The target was the small ribosomal subunit protein bS20 from Chloroflexota, a protein that binds ribosomal RNA. Its site was a largely helical surface rich in arginine and lysine, together with a short loop.

Target sequence: MSSAKSARVSERKRKKNAPLRTRAKSLITKSNRLIDENDIENAEITVSNAVIALDKAAQKGAIHKNNAARRKSRVVNKLNKVKAESQK

Starting minibinder, 63 residues: DDEDEEEIEDLADMAAMEYVREAAKKYGLSEKEVYRLYEKMYKKYRRQIKKAFKKQKKLKNNQ

Folding the sequences together gives this model.
């Protein structure tokens, strides 16, 4: 295939990846809000979805795997800390 | 705050990936070199963006 076709494919991948970054970011923001509100039940659901979205974004190359790992660790640890405090 | 932290992470990652993508094209970097360069550039950009966010907050609070 010509280099023009390869360039169009690369541009389409970049456009597809922007929503993946945005969804992961939105789910992390929602997760942090729910944790701050002590809504543990909904936070667990939303954090699970955020982890899935981060892994998908990394798999598709929208974010670096290390970026995904750092953000997953941060939100999961925040949830676990609040869960531990609420069980006391 | 957590929203600032996530924005800083997102911007730093995006900038580091772009730099490494262009460098890899230009120099034919190995997988280890790409990984090491990404982490170096991520740390650099994160520091710069964090400073910019702190400066913006100061100016906003002084209005």
């Amino acid at each position: 295939m010509s280099s023009a076709k390869s360039a169009r494919v690369s541009e389409r991948k970049r456009k597809k990846n922007a929503p993946l970054r945005t969804r992961a970011k939105s789910l992390i923001t929602k997760s942090n809000r729910l944790i701050d509100e002590n809504d543990i039940e909904n936070a667990e659901i939303t954090v699970s979805n955020a982890v899935i979205a981060l892994d998908k974004a990394a798999q598709k190359g929208a974010i670096h795997k290390n970026n995904a790992a750092r953000r997953k660790s941060r939100v999961v640890n925040k949830l676990n800390k609040v869960k531990a405090e609420s069980q006391k | 705050d957590d929203e600032d932290e996530e924005e800083i992470e997102d911007l730093a990652d995006m900038a580091a990936m772009e730099y490494v993508r262009e460098a890899a094209k230009k120099y034919g970097l190995s997988e280890k070199e790409v990984y090491r360069l990404y982490e170096k550039m991520y740390k650099k950009y994160r520091r710069q963006i964090k400073k910019a966010f702190k400066k913006q907050k100061k100016l906003k609070n002084n209005q």

The binder's first helix set acidic side chains against target Arg21, Lys25, Arg70, Arg71, Arg74 and Lys78, and reached the loop at Ala62, Ile63 and His64. Its second helix met target His64, Asn66 and Arg70. All structures and binding effects described here were predicted by computation, and none was measured. Each round mutated the best design so far, called the reference, and was compared with it.

## Round 1

Binder tyrosine 42, which lay against target Arg70 and hydrogen-bonded to it, was mutated to arginine. Predicted binding was weaker. Arg42 still touched Arg70, but the hydrogen bond from binder Tyr38 to that residue disappeared. Bringing two positive charges together was the likely cost.

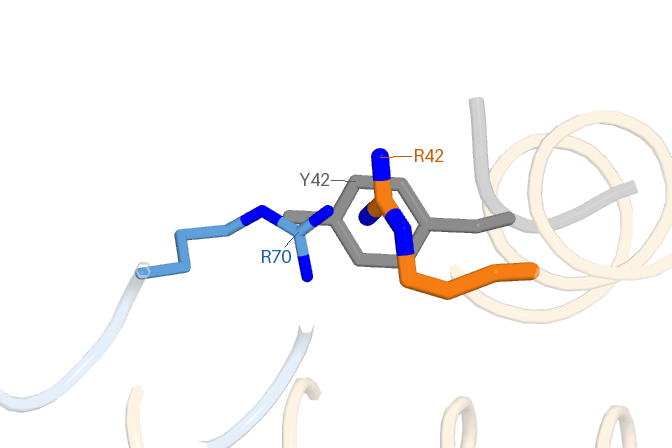
Tyrosine 42 to arginine beside target Arg70, with the old side chain gray, the new one orange and target residues blue. Throughout, dashed lines are the polar contacts of just the one model drawn; the text counts only contacts that most of the models share.

## Round 2

Binder valine 34, in the second helix and without a steady target contact, was mutated to serine. The predicted effect was positive, and the variant became the reference. Ser34 made no steady contact either. A hydrogen bond appeared between binder Lys25 and target Ser6, but the contacts did not clearly explain the gain.

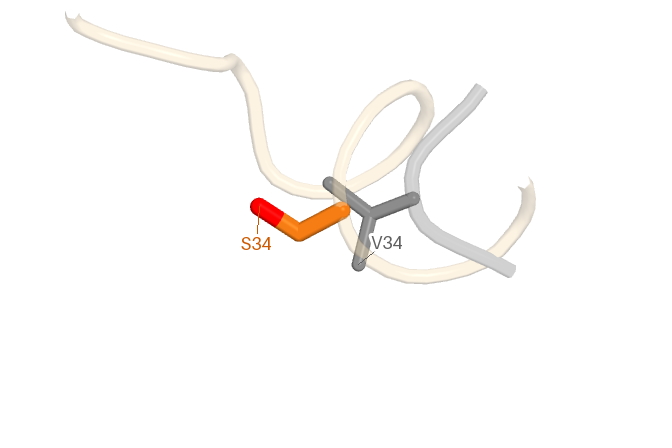
Valine 34 to serine, with no target residue near enough to draw.

## Round 3

Two binder mutations came together, glutamate 6 to glycine and glutamate 39 to aspartate. Glu6 had rested on target Ile28 and formed salt bridges with Arg71 and Arg74, while Glu39 had hydrogen-bonded to target Asn66. The pair was predicted to impair binding severely.

Gly6 only grazed target Lys25 and Arg71, and binder Asp2 lost its contacts with target Asn32 and Lys78. Asp39 kept the bond to Asn66. Glycine, which removed a charge and tends to destabilize helices, was the likelier cause, although it was not tested alone.

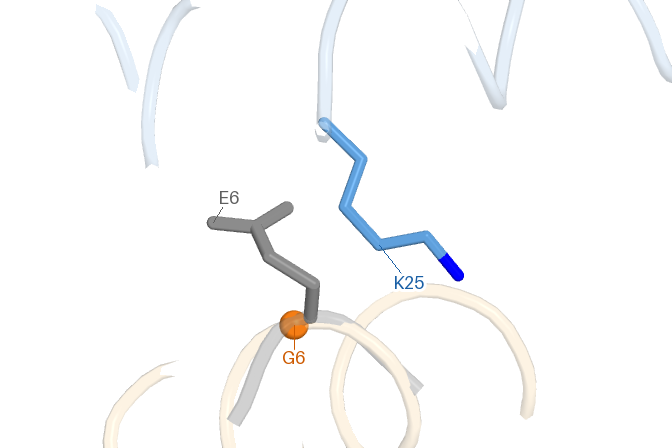
Glutamate 6 to glycine near target Lys25, with the old binder laid onto the new pose.

## Round 4

Binder methionine 17, lying on target loop residues Ala62, Ile63 and His64, was mutated to phenylalanine. The variant was inferior by the score. The ring kept those contacts and added target Gly61, so lost contact was not the explanation. A rigid aromatic group may have fitted the loop less comfortably than a flexible chain.

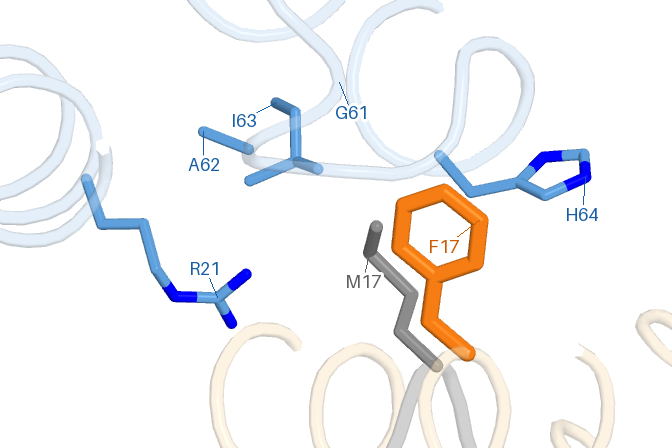
Methionine 17 to phenylalanine, with target Arg21 and Gly61 through His64.

## Round 5

Binder glutamate 31, a second-helix residue with no persistent target contact, was mutated to lysine. Predicted binding was essentially unchanged, and the mutation was not kept. Lys31 also found no partner, which probably made the charge reversal harmless. The bond from binder Lys25 to target Ser6 was lost without evident cost.

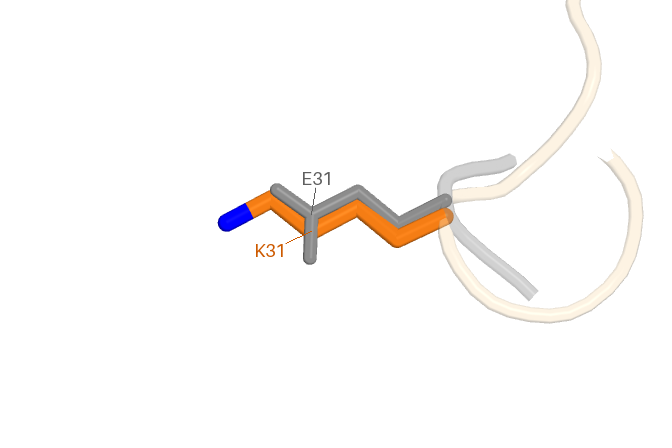
Glutamate 31 to lysine, with no target residue close enough to show.

## Round 6

Binder aspartate 13 was mutated to tyrosine. The aspartate had formed a salt bridge with target Arg21, touched Ile63 and Asn67, and hydrogen-bonded to the His64 backbone. The predicted effect was strongly negative. The variant could not be placed reliably on the target, suggesting that a large ring did not fit where a short polar group had met the loop backbone.

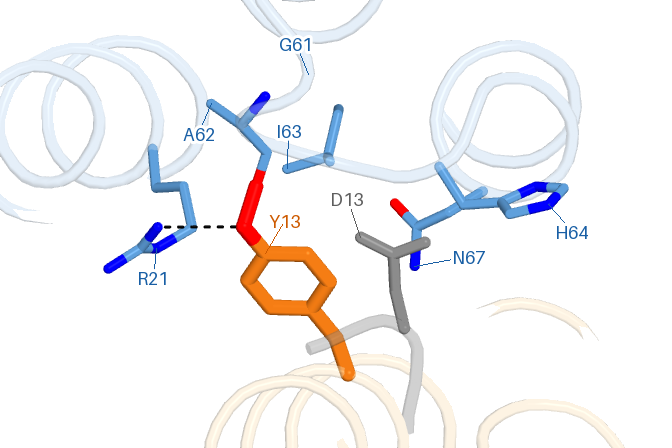
Aspartate 13 to tyrosine among target Arg21, Gly61 through His64, and Asn67.

## Round 7

Binder aspartate 10 was mutated to lysine. It had made salt bridges with target Arg21 and Arg71, and its backbone had hydrogen-bonded to that Arg21. Predicted binding was far weaker. Lys10 merely brushed target Lys25, and the bond from the binder's own Lys25 to target Ser6 was absent. The surrounding basic residues probably repelled the new positive charge.

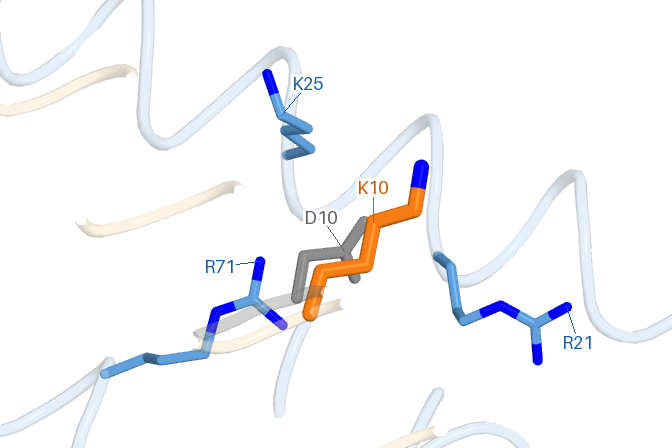
Aspartate 10 to lysine, with target Arg21, Lys25 and Arg71.

## Round 8

Binder methionine 17, in contact with target Ala62, Ile63 and His64, was mutated to tryptophan. This change was expected to hurt binding. Trp17 covered the same residues plus target Gly61. Binder Arg21 gained a hydrogen bond to the Gly61 backbone, while binder Lys25 lost its bond to target Ser6. As with phenylalanine, aromatic bulk seemed to suit the loop poorly despite the wider contact.

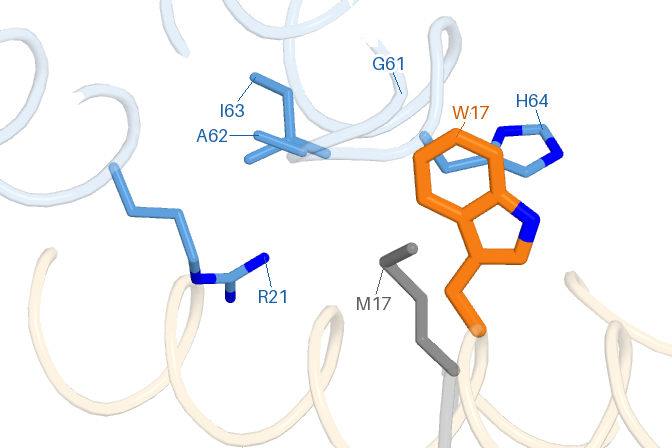
Methionine 17 to tryptophan beside target Arg21 and the loop from Gly61 to His64.

## Round 9

Binder glutamate 9 was mutated to phenylalanine, and aspartate 13 to glycine. Glu9 had hydrogen-bonded to target Asn67, lain against Arg70 and Arg71, and formed salt bridges with Arg70 and Arg74. Asp13 had engaged target Arg21, Ile63, His64 and Asn67. The variant was far inferior by the score, and no dependable binding arrangement emerged. Removing two central carboxylates probably undid the polar network, but their separate shares were unknown.

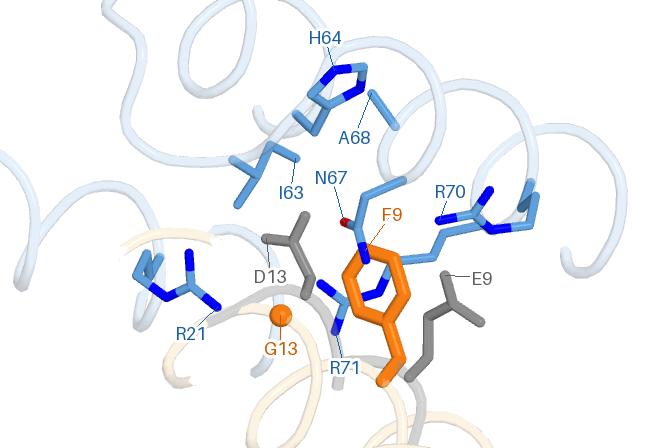
Glutamate 9 to phenylalanine and aspartate 13 to glycine, laid onto the earlier pose near target Arg21, His64, Asn67, Arg70 and Arg71.

## Round 10

Binder methionine 17, which sat against target Ala62, Ile63 and His64, was mutated to glutamine. The predicted effect was neutral, and methionine stayed. Gln17 touched Ile63 and hydrogen-bonded to the Ala62 backbone. A flexible chain of similar size could apparently trade some nonpolar contact for a polar bond.

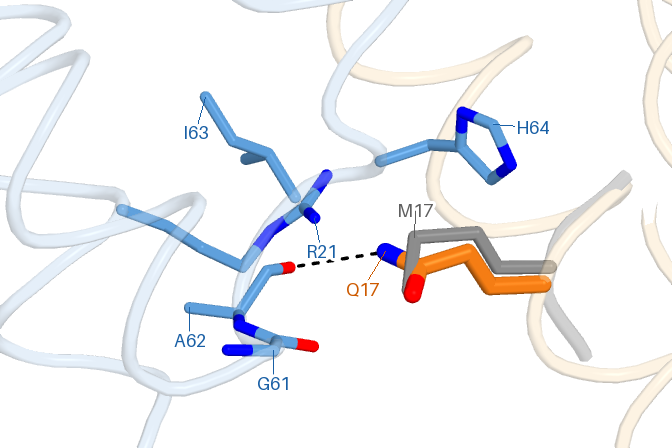
Methionine 17 to glutamine, with target Arg21 and Gly61 through His64.

## Round 11

Binder lysine 25, hydrogen-bonded to target Ser6, was mutated to valine. Predicted binding remained about the same, so the reference was retained. Val25 had no lasting target contact. The Ser6 bond thus appeared dispensable, making it an unlikely explanation for the gain in round 2.

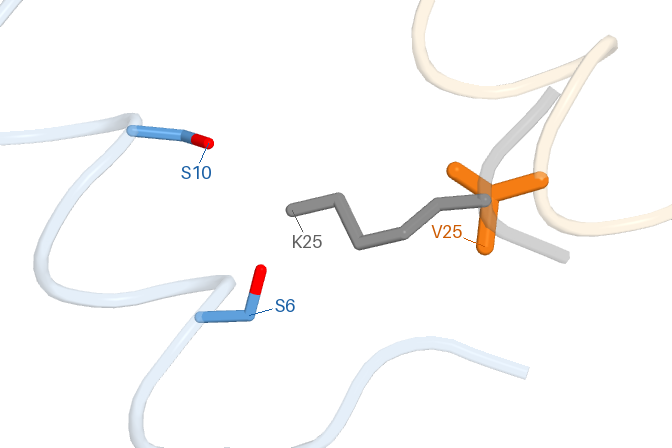
Binder lysine 25 to valine near target Ser6 and Ser10.

## Round 12

Binder glutamate 31 was mutated to lysine, and tyrosine 35 to aspartate. Glu31 had lacked a steady partner, whereas Tyr35 had lain across target His64, Lys65 and Asn66, hydrogen-bonding to the last. The pair was predicted to improve binding, and both mutations entered the reference.

Asp35 formed a hydrogen bond with target His64 and a salt bridge with Lys65, while Lys31 sat near the like charge of Lys65. Since Lys31 alone had been neutral in round 5, the gain probably came from Asp35 and its charge pairing, although a joint effect remained possible.

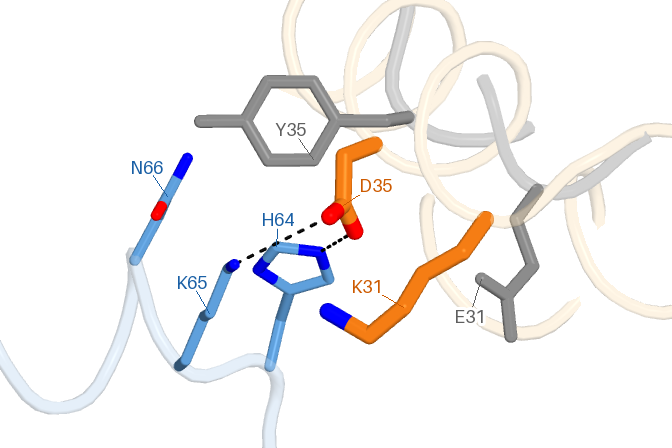
Tyrosine 35 to aspartate and glutamate 31 to lysine, with target His64, Lys65 and Asn66.

## Round 13

This round combined binder aspartate 2 to glutamate with tyrosine 38 to threonine. Asp2 had touched target Asn32 and paired with Lys78, close to the like charge of Asp36. Tyr38 had rested on target His64 and hydrogen-bonded to Arg70. Predicted binding was much weaker.

Glu2 kept the Lys78 salt bridge and stayed near Asp36, but left Asn32. Thr38 still touched His64 but no longer bonded to Arg70, presumably being too short. That loss was a plausible cause, though neither mutation was isolated.

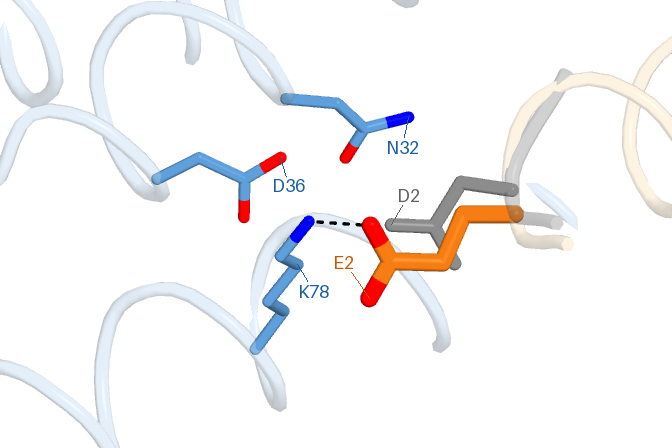
Aspartate 2 to glutamate, with target Asn32, Asp36 and Lys78.

## Round 14

Binder glutamate 7, which formed a salt bridge with target Lys25, was mutated to asparagine. The variant was comparable by the score and was not adopted. Asn7 hydrogen-bonded to the same lysine, suggesting that a neutral polar partner sufficed there.

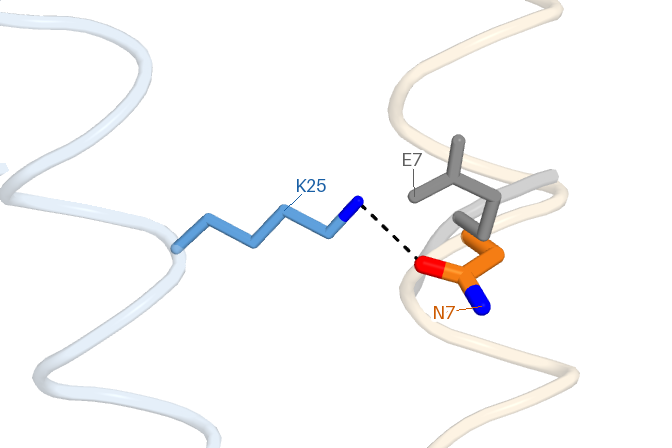
Glutamate 7 to asparagine beside target Lys25.

## Round 15

Binder aspartate 13 was mutated to alanine. Its target partners had been Arg21, Ile63, Asn67 and the backbone of His64. The mutation was predicted to impair binding. Ala13 retained only the Asn67 contact, and hydrogen bonds from binder Glu9, Asp10 and Tyr38 to target Asn67, Arg21 and Arg70, respectively, were lost. The aspartate seemed to help hold neighbouring contacts in place.

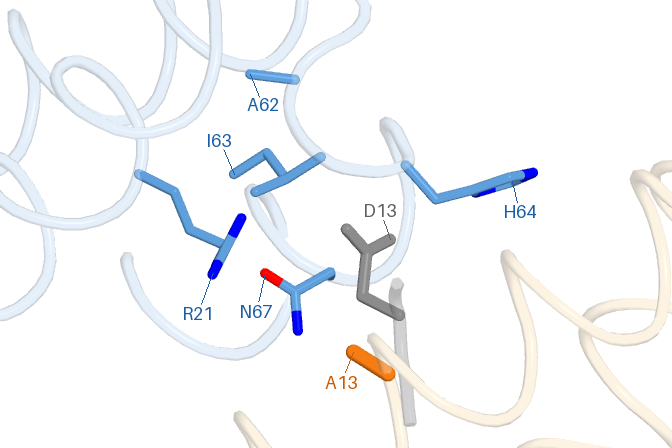
Aspartate 13 to alanine among target Arg21, Ala62, Ile63, His64 and Asn67.

## Round 16

Binder aspartate 10, with its salt bridges to target Arg21 and Arg71 and its backbone hydrogen bond to the former, was mutated to isoleucine. Predicted binding was stronger, and this variant became the reference.

Ile10 settled against target Lys25 and Arg71, and binder Glu6 gained close contact with Arg71. The salt bridges at position 10 were gone, as was that between binder Asp13 and target Arg21. Lysine and arginine have long hydrocarbon stems, and covering them may have been worth more than ion pairs that compete with water.

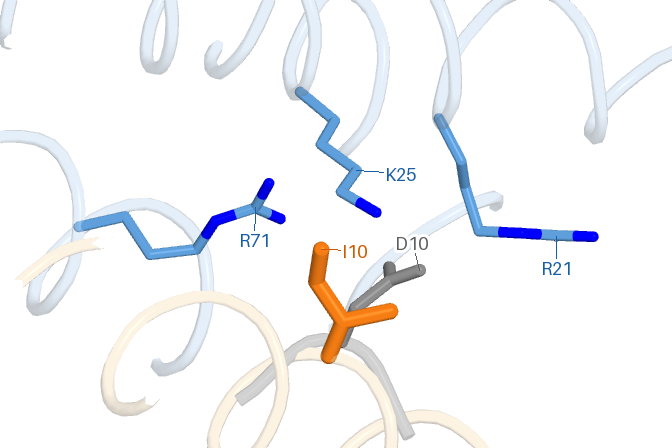
Aspartate 10 to isoleucine, with target Arg21, Lys25 and Arg71.

## Round 17

Binder glutamate 9 was mutated to arginine, and tyrosine 42 to tryptophan. Glu9 had hydrogen-bonded to target Asn67, paired with Arg70 and touched Arg71, while Tyr42 had lain against Arg70 and hydrogen-bonded to it. Together, the mutations were expected to hurt binding greatly.

Arg9 lost the glutamate's contacts and sat near the positive charge of target Arg74. Trp42 still touched Arg70, but neither it nor binder Tyr38 hydrogen-bonded there. New bonds from binder Asp2 to target Arg74 and from binder Asp13 to target Asn67 evidently did not compensate. Repulsion and the loss of bonds to Arg70 were likely causes, but the mutations' effects could not be separated.

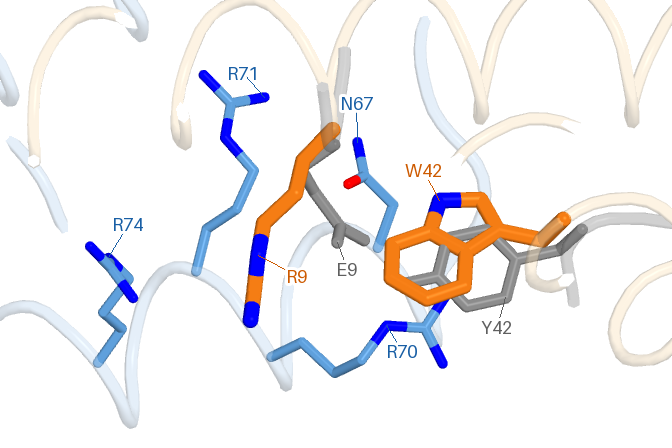
Glutamate 9 to arginine and tyrosine 42 to tryptophan, with target Asn67, Arg70, Arg71 and Arg74.

## Round 18

Binder aspartate 13, now touching target Ile63 and Asn67 and hydrogen-bonded to the His64 backbone, was mutated to isoleucine. The predicted effect was large and negative. No trustworthy placement of the binder was obtained. Isoleucine's side chain could not supply the hydrogen bond, and its branched shape probably crowded the site.

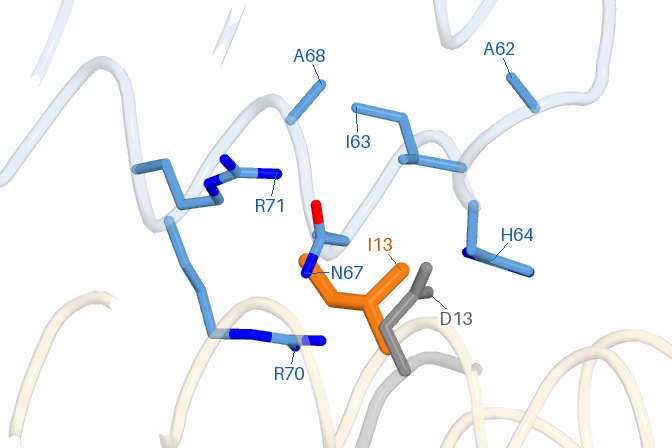
Aspartate 13 to isoleucine, laid onto the earlier pose among target residues including Ile63, His64 and Asn67.

## Round 19

Binder aspartate 13, with the same contacts to target Ile63, His64 and Asn67, was mutated to serine. The variant was inferior by the score. Ser13 touched and hydrogen-bonded to Asn67 but lost Ile63 and His64. Binder Glu9 also lost its hydrogen bonds to Asn67, and binder Met17 its contact with target Ala62. A small hydroxyl apparently fitted but could not replace the carboxylate.

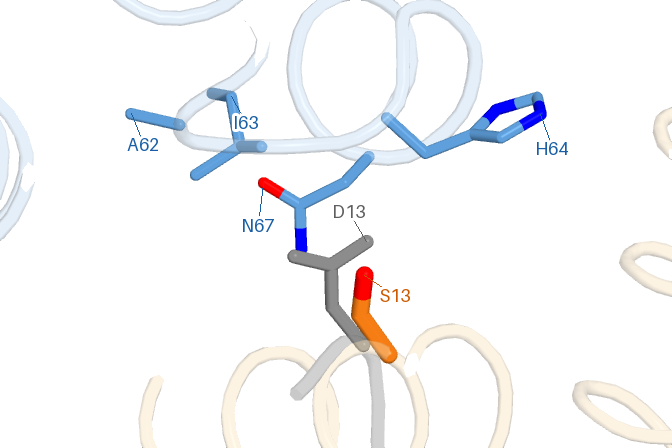
Aspartate 13 to serine, with target Ala62, Ile63, His64 and Asn67.

## Final design and preferences of the target

The best design was the reference from round 16. It carried valine 34 to serine, glutamate 31 to lysine, tyrosine 35 to aspartate and aspartate 10 to isoleucine. Its predicted binding was far stronger than that of the starting design, and its interface was modelled with confidence.

Final sequence: DDEDEEEIEILADMAAMEYVREAAKKYGLSKKESDRLYEKMYKKYRRQIKKAFKKQKKLKNNQ

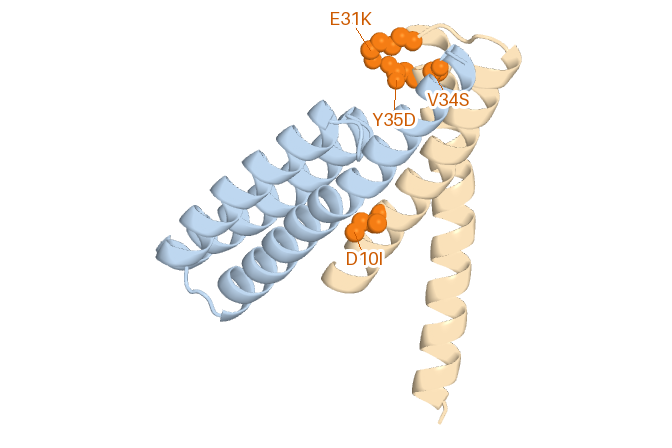
The whole final complex, with the target pale blue, the binder pale orange and side chains that differ from the start as orange spheres.

The predictions favored a largely acidic binding face with selected nonpolar contacts. The clearest preference was for binder Asp13, bonded to the backbone of target His64. Small replacements there were predicted to impair binding, and bulky ones much more so. At binder position 10, isoleucine against target Lys25 and Arg71 was favored even over a salt-bridging aspartate. Position 17 suited flexible methionine or glutamine along the target loop, and position 35 appeared to suit aspartate beside target His64 and Lys65.

Paired mutations gave less direct support for keeping binder Glu6 and Glu9 against the target's arginines, and binder Tyr38 alongside Tyr42 on target Arg70. Binder positions 7, 25 and 31 tolerated the changes tried, and serine was favored at 34 for no clear reason. The predictions argued against positive charge at binder positions 10 and 42 and probably 9, against aromatic rings at 17, and against every tested replacement of Asp13.